The target is the hydrogenase expression/formation protein HypC.

Target sequence: MCLGIPMLVRAVDDSHALCHGRGETRRISLALIEPPPPGSWVLVHLDTARAVLDPAEAAAIDAALDALEAAMTGTPLPDPADDPPPTLPPHLRERLQ

Starting nanobody, numbered sequentially along the chain: QWQLVESGGGLVQAGGSLRLSCTASGFIVSDFDTAWYRQTAGNEREWVAFITESGIILYAKSVKGRFTISRDNAKNTVYLQMNSLKPEDTAVYYCATFYEDEYGRDKTHWGQGTPVTVSS

All structures and outcomes here are computed predictions, not laboratory measurements.

## Mutant 1

Once phenylalanine 50 to glutamine and aspartate 106 to asparagine are introduced, the nanobody is predicted to bind far more weakly. In the starting design, Phe50 in CDR2 lies against target Arg10, Ala11 and Leu18, and Asp106 in CDR3 hydrogen-bonds to target His20. The mutant cannot be placed reliably on the target. Losing the aromatic ring may be costly, but neither swap is tested alone. The starting design remains the current lead.

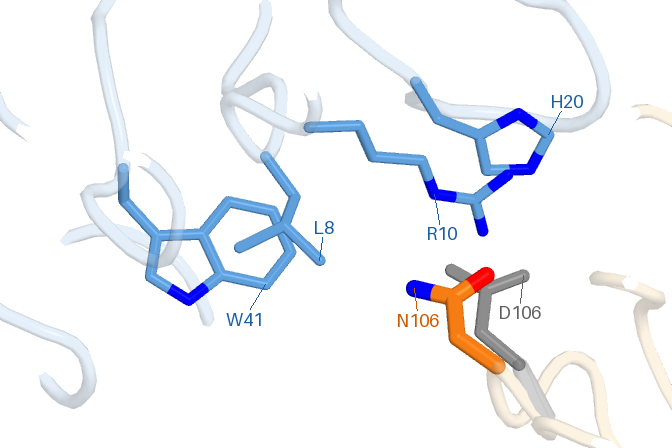
Aspartate 106 to asparagine, overlaid on the earlier pose, with the old side chain gray, the new one orange, and target Leu8, Arg10, His20 and Trp41 blue. Each close-up shows one of several predicted models, with close polar atoms joined by dashes; the description keeps to bonds found in a majority of the models.

## Mutant 2

According to the model, aspartate 33 to proline likely diminishes binding sharply. Binder Asp33, in CDR1, touches and hydrogen-bonds to target Thr25. Proline cannot form that side-chain bond and restricts the backbone, either of which could explain why no dependable complex emerges.

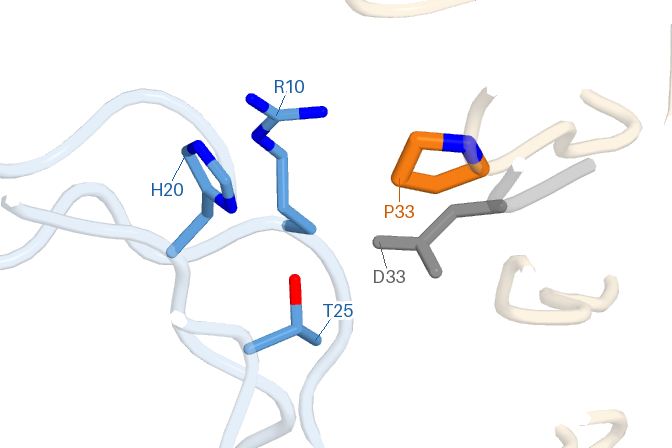
Aspartate 33 to proline, with target Arg10, His20 and Thr25.

## Mutant 3

Should leucine 58 to methionine be adopted, the target is expected to be held more tightly. Binder Leu58, in CDR2, covers target Ala11, Val12, Asp13, Ala17 and Leu18. Methionine keeps these contacts and adds target His16 as the binder shifts. Its longer, unbranched chain probably follows the strand surface more closely. This mutant becomes the current lead.

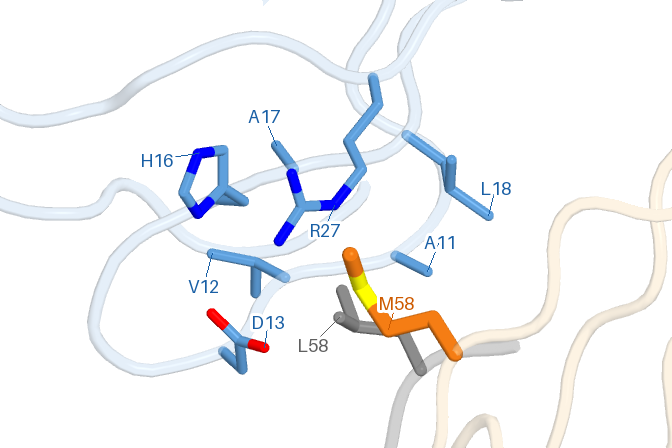
Leucine 58 to methionine, with target Ala11, Val12, Asp13, His16, Ala17 and Leu18.

## Mutant 4

For phenylalanine 98 to tyrosine with glutamate 100 to aspartate, the predicted verdict is an equivalent binder. Either ring at binder position 98 rests against target Arg10, and either acid at 100 hydrogen-bonds to target His20. The pose moves and binder Asp106 loses its bond to that histidine, without evident net cost. Neither swap is kept.

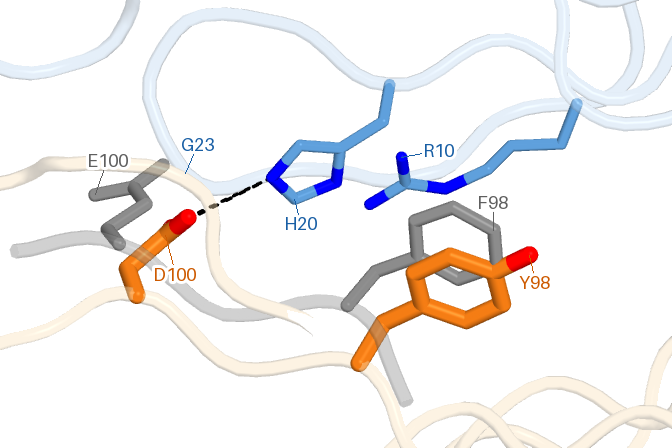
Phenylalanine 98 to tyrosine and glutamate 100 to aspartate, with target Arg10, His20 and Gly23.

## Mutant 5

Against the current lead, histidine 109 to leucine is predicted to leave binding about the same. Although the pose shifts, neither side chain at this CDR3 position touches the target consistently, which probably explains the indifference. His109 stays.

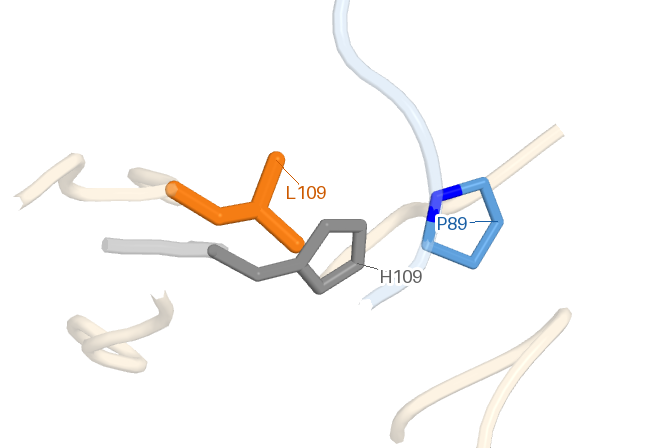
Histidine 109 to leucine, with target Pro89.

## Mutant 6

The computed consequence of phenylalanine 98 to methionine is preserved binding. In an adjusted pose, methionine lies against target Arg10 as the ring did, suggesting that this contact does not require an aromatic side chain. The swap is not carried forward.

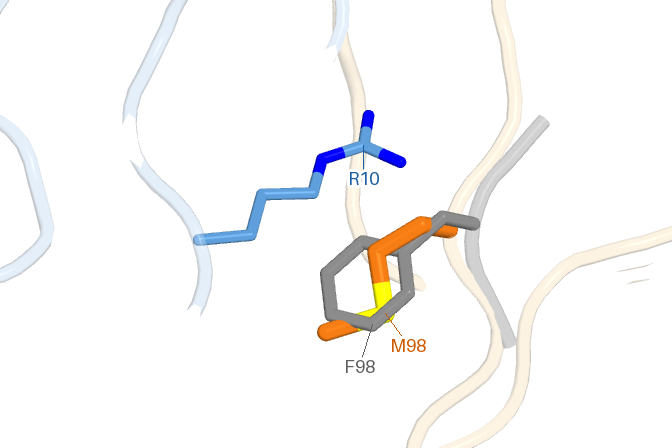
Phenylalanine 98 to methionine, with target Arg10.

## Mutant 7

Once isoleucine 56 to glutamate and glutamate 100 to aspartate are introduced, modelled binding is neither tighter nor weaker. Binder residue 56 only grazes target Leu18 and Arg27 in either form. Binder Asp100 keeps the hydrogen bond to target His20 and also presses against it. As the pose moves, binder Tyr103 meets target Pro78, while binder Asp106 loses its bond to target His20. These changes may offset one another, and the current lead stands.

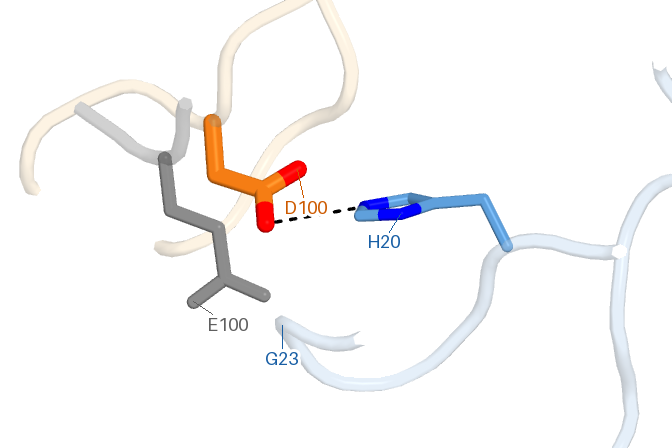
Glutamate 100 to aspartate, with target His20 and Gly23.

## Mutant 8

The model indicates that aspartate 106 to proline likely diminishes binding. The binder repositions, trading a hydrogen bond to target His20 for nonpolar contact with target Leu8. That contact apparently cannot make up for the lost polar group or a more constrained CDR3, and the swap is dropped.

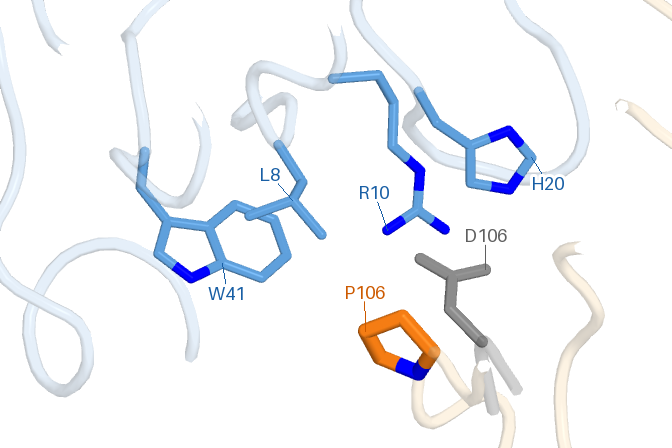
Aspartate 106 to proline, with target Leu8, Arg10, His20 and Trp41.

## Mutant 9

Should phenylalanine 50 to tryptophan and methionine 58 to leucine be adopted, the target is expected to be held far more weakly. Binder Phe50 and Met58 share target Ala11 and Leu18, whereas the mutant has no trustworthy pose. Because the starting design accommodates Leu58, crowding by tryptophan is the likelier cause, although that swap is not isolated.

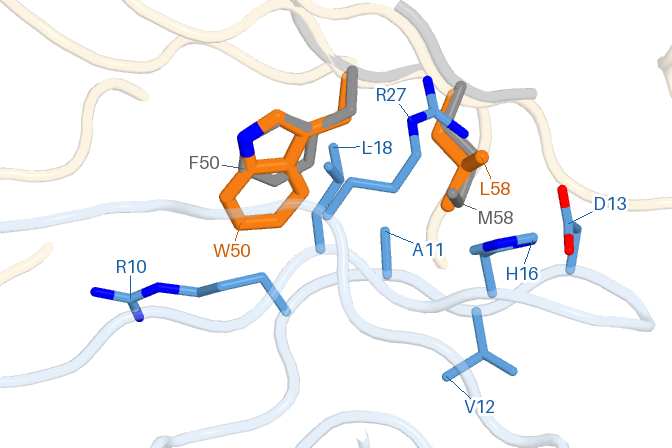
Phenylalanine 50 to tryptophan and methionine 58 to leucine, with target Arg10, Ala11, Val12, Asp13, His16 and Leu18.

## Mutant 10

For aspartate 33 to tyrosine with arginine 105 to leucine, the computed verdict is a severely impaired binder. In the current lead, Asp33 forms a salt bridge with target Arg10 and a hydrogen bond to target Thr25, while binder Arg105 pairs with target Asp83. The swaps remove both binder charges, and no reliable complex is found. Their separate effects are unknown.

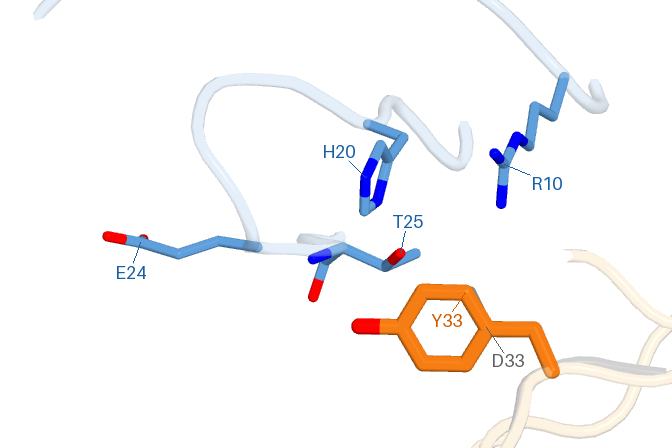
Aspartate 33 to tyrosine, overlaid on the earlier pose, with target Arg10, His20, Glu24 and Thr25.

## Mutant 11

Relative to the current lead, histidine 109 to phenylalanine is predicted to leave binding essentially unchanged. Where histidine has no lasting contact, the new ring brushes target Leu92, and the shifted pose brings binder Tyr99 against target Pro89. These contacts seem to add little, and the swap is not kept.

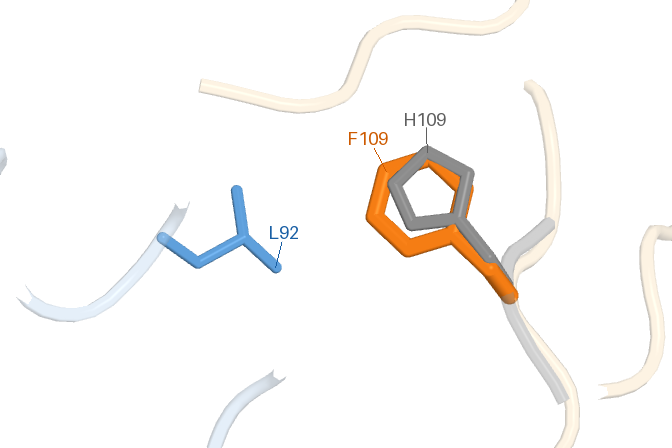
Histidine 109 to phenylalanine, with the old binder overlaid on the new pose beside target Leu92.

## Mutant 12

The predicted consequence of threonine 52 to valine is strengthened binding. Binder Thr52, in CDR2, touches target Leu18, while valine reaches both Leu18 and Thr25 of the target. Replacing a hydroxyl with a methyl preserves the branched shape and probably suits the nonpolar groups of these neighbours better. The pose shifts and binder Asp106 loses its hydrogen bond to target His20. This mutant, carrying Val52 and Met58, becomes the current lead.

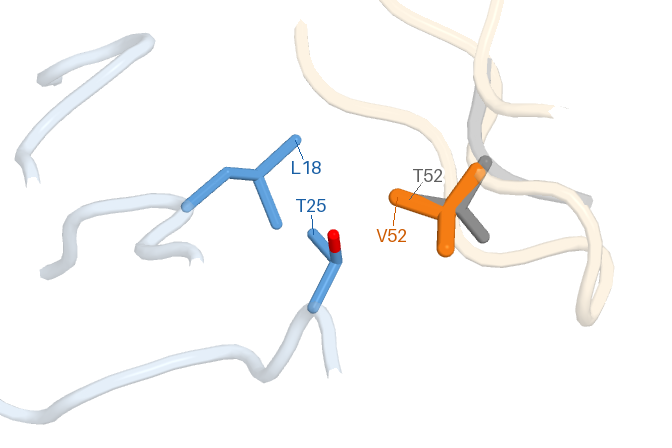
Threonine 52 to valine, with target Leu18 and Thr25.

## Mutant 13

Once aspartate 33 to asparagine and aspartate 106 to glutamate are introduced, the nanobody is predicted to bind far more weakly. Both aspartates form salt bridges with target Arg10 in the current lead, and the mutant cannot be positioned with confidence. Neutralizing one acid and lengthening the other may disrupt this arrangement, but neither swap can be singled out.

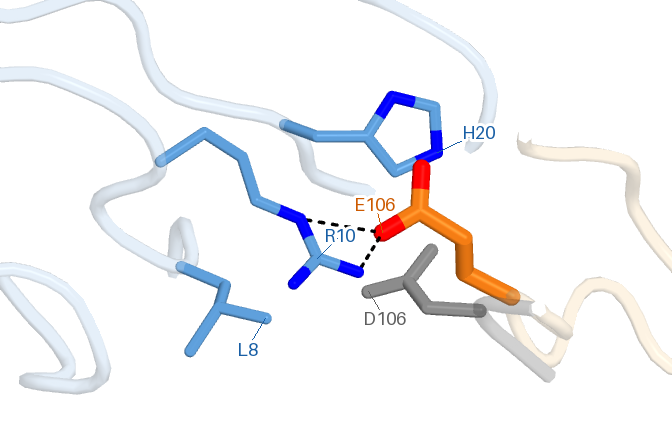
Aspartate 106 to glutamate, with target Leu8, Arg10 and His20.

## Mutant 14

By the model's account, methionine 58 to tryptophan likely diminishes binding greatly. Tryptophan gains target Arg27 but gives up target Ala11. Binder Asp33 also loses its salt bridge to target Arg10, and binder Trp47 its contact with target Val12. The bulky ring appears to disturb the surrounding interface, so Met58 stays.

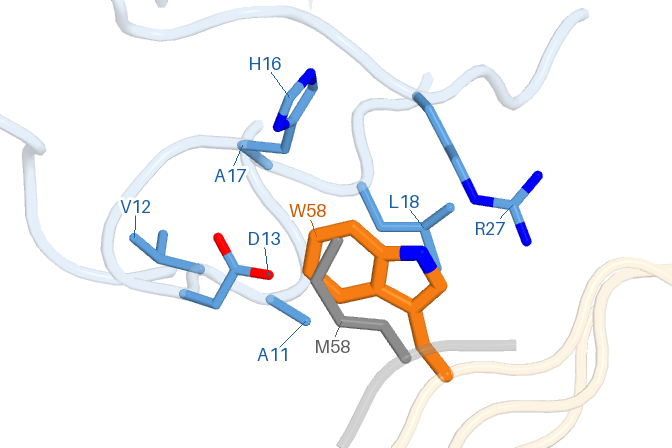
Methionine 58 to tryptophan, with target Ala11, Val12, Asp13, His16, Leu18 and Arg27.

## Mutant 15

Should glutamate 100 to aspartate and aspartate 106 to glutamine be adopted, the target is expected to be held more tightly. Binder Asp100 touches and hydrogen-bonds to target His20, as glutamate did. In a shifted pose, binder Gln106 replaces the salt bridge to target Arg10 with a hydrogen bond, bonds to the backbone of target His20, and lies against target Leu8 and His20. A longer amide that both donates and accepts hydrogen bonds plausibly suits this site, although the gain belongs to the pair. Both swaps enter the current lead.

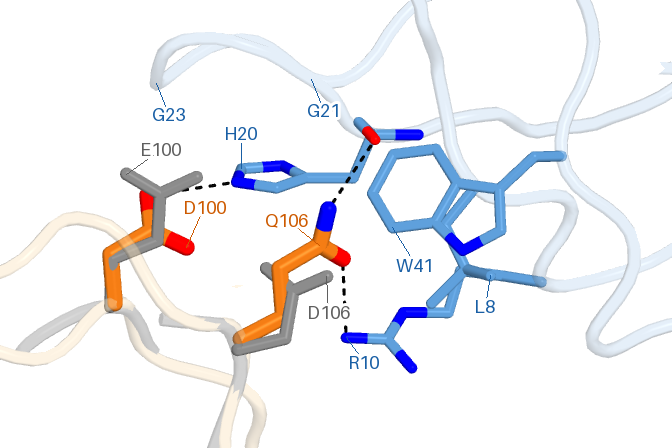
Glutamate 100 to aspartate and aspartate 106 to glutamine, with the old binder overlaid on the new pose beside target Leu8, Arg10, His20 and Gly23.

## Mutant 16

For aspartate 101 to proline, the modelled verdict is a greatly impaired binder. Neither residue contacts the target steadily, so the effect is probably indirect. The pose changes, and binder Gln106 loses target Leu8 and the backbone bond to target His20, though it gains another hydrogen bond to that histidine. Proline may reshape CDR3 enough to displace this side chain.

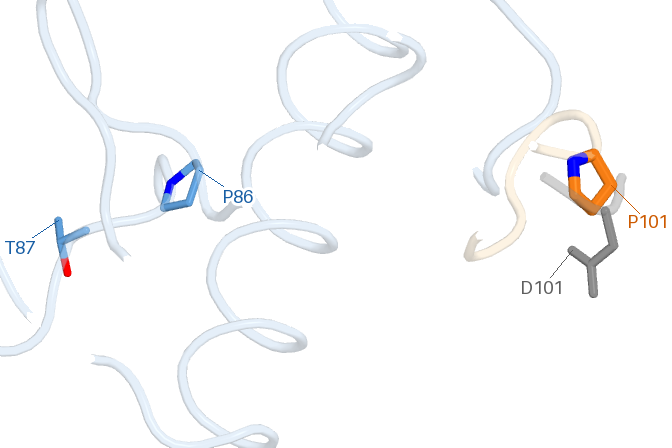
Aspartate 101 to proline, with target Pro86 and Thr87.

## Mutant 17

Against the current lead, methionine 58 to tryptophan with arginine 105 to leucine is predicted to give a poorer binder. Tryptophan reaches target Arg27 but loses target Ala11 and Val12, while binder residue 105 has no stable contact before or after. This fits a penalty for bulk at 58, although the contacts do not clearly explain why the drop is smaller than in mutant 14.

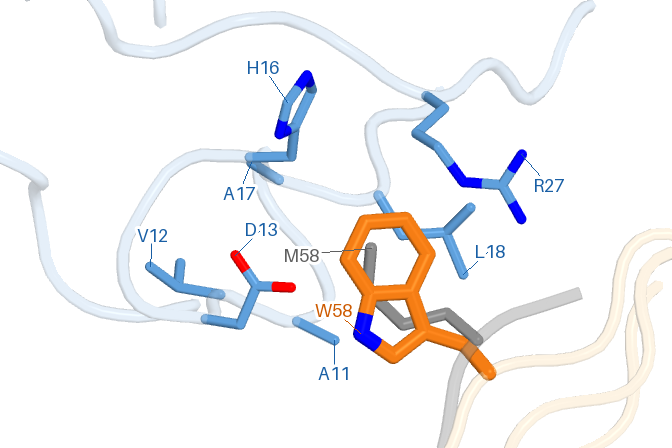
Methionine 58 to tryptophan, with target Ala11, Val12, His16, Leu18 and Arg27.

## Mutant 18

The computed consequence of valine 52 to histidine is much weaker binding. Histidine retains target Thr25 but loses target Leu18, which binder Ile56 now touches. Binder Asp33 also stops resting against target Thr25. A larger, polar ring probably fits poorly in the space that valine fills.

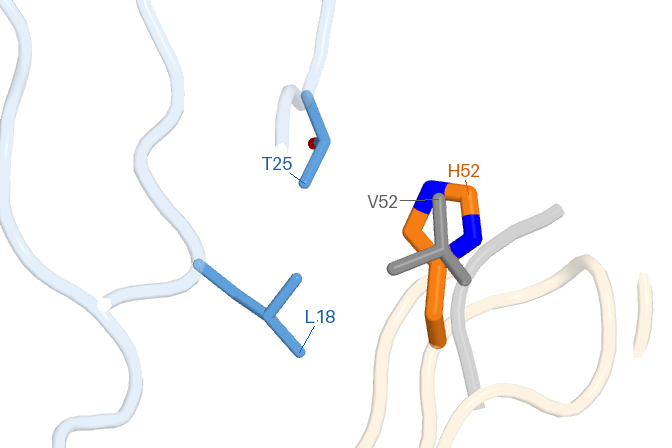
Valine 52 to histidine, with target Leu18 and Thr25.

## Mutant 19

Once phenylalanine 98 to tyrosine and glutamine 106 to aspartate are introduced, predicted binding weakens. Binder Tyr98 keeps the contact with target Arg10. Binder Asp106 restores a salt bridge to that arginine but loses glutamine's contacts with target Leu8 and His20, and in the shifted pose binder Asp100 no longer presses against the histidine. Since Tyr98 is tolerated in mutant 4, losing glutamine is the likelier cause. Neither swap is kept.

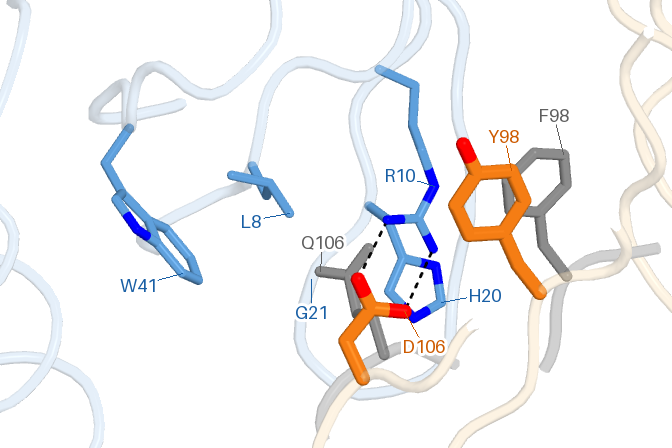
Phenylalanine 98 to tyrosine and glutamine 106 to aspartate, with target Leu8, Arg10, His20, Gly21 and Trp41.

## Final design

The best design is mutant 15, which is predicted to bind far better than the start, with a confidently modelled interface. It carries threonine 52 to valine, leucine 58 to methionine, glutamate 100 to aspartate and aspartate 106 to glutamine.

Final sequence: QWQLVESGGGLVQAGGSLRLSCTASGFIVSDFDTAWYRQTAGNEREWVAFIVESGIIMYAKSVKGRFTISRDNAKNTVYLQMNSLKPEDTAVYYCATFYDDEYGRQKTHWGQGTPVTVSS

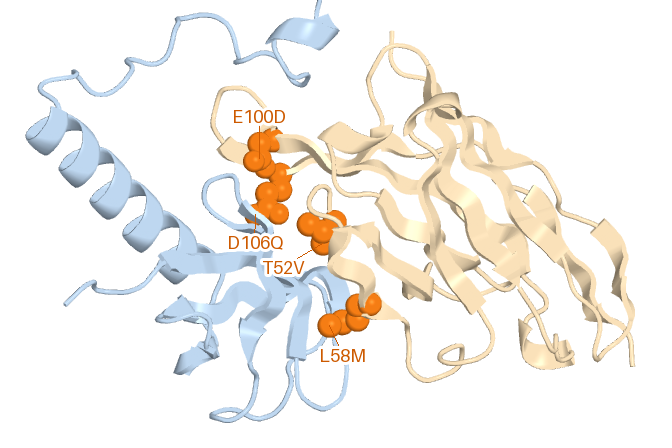
The final complex, with the target pale blue, the binder pale orange and the side chains that differ from the start as orange spheres.

## What HypC wants from a binder

The predictions favor nonpolar side chains of closely matched size over the target strands bearing Ala11 and Leu18. On the binder, these are phenylalanine at 50, compact valine at 52 and flexible methionine at 58. Framework Trp47 extends this patch to target Pro38, and framework Lys61 forms a salt bridge with target Asp14, although neither binder position is varied.

Around target Arg10, His20 and Thr25, the predictions favor well-placed hydrogen-bonding groups: binder Asp33, an acid at 100 and glutamine at 106. The support for glutamine comes from paired swaps, but suggests that several fitted contacts can outweigh a salt bridge. Binder position 98 accepts phenylalanine, tyrosine or methionine against target Arg10, and the swaps tried at 56 and 109 make little difference.

The predictions disfavor tryptophan at binder position 58, histidine at 52, and proline at 33, 106 or even 101, which has no steady contact of its own. Every mutant that replaces binder Asp33 or Phe50 loses a reliable pose. Most of those carry a second swap, but the predictions favor keeping both residues.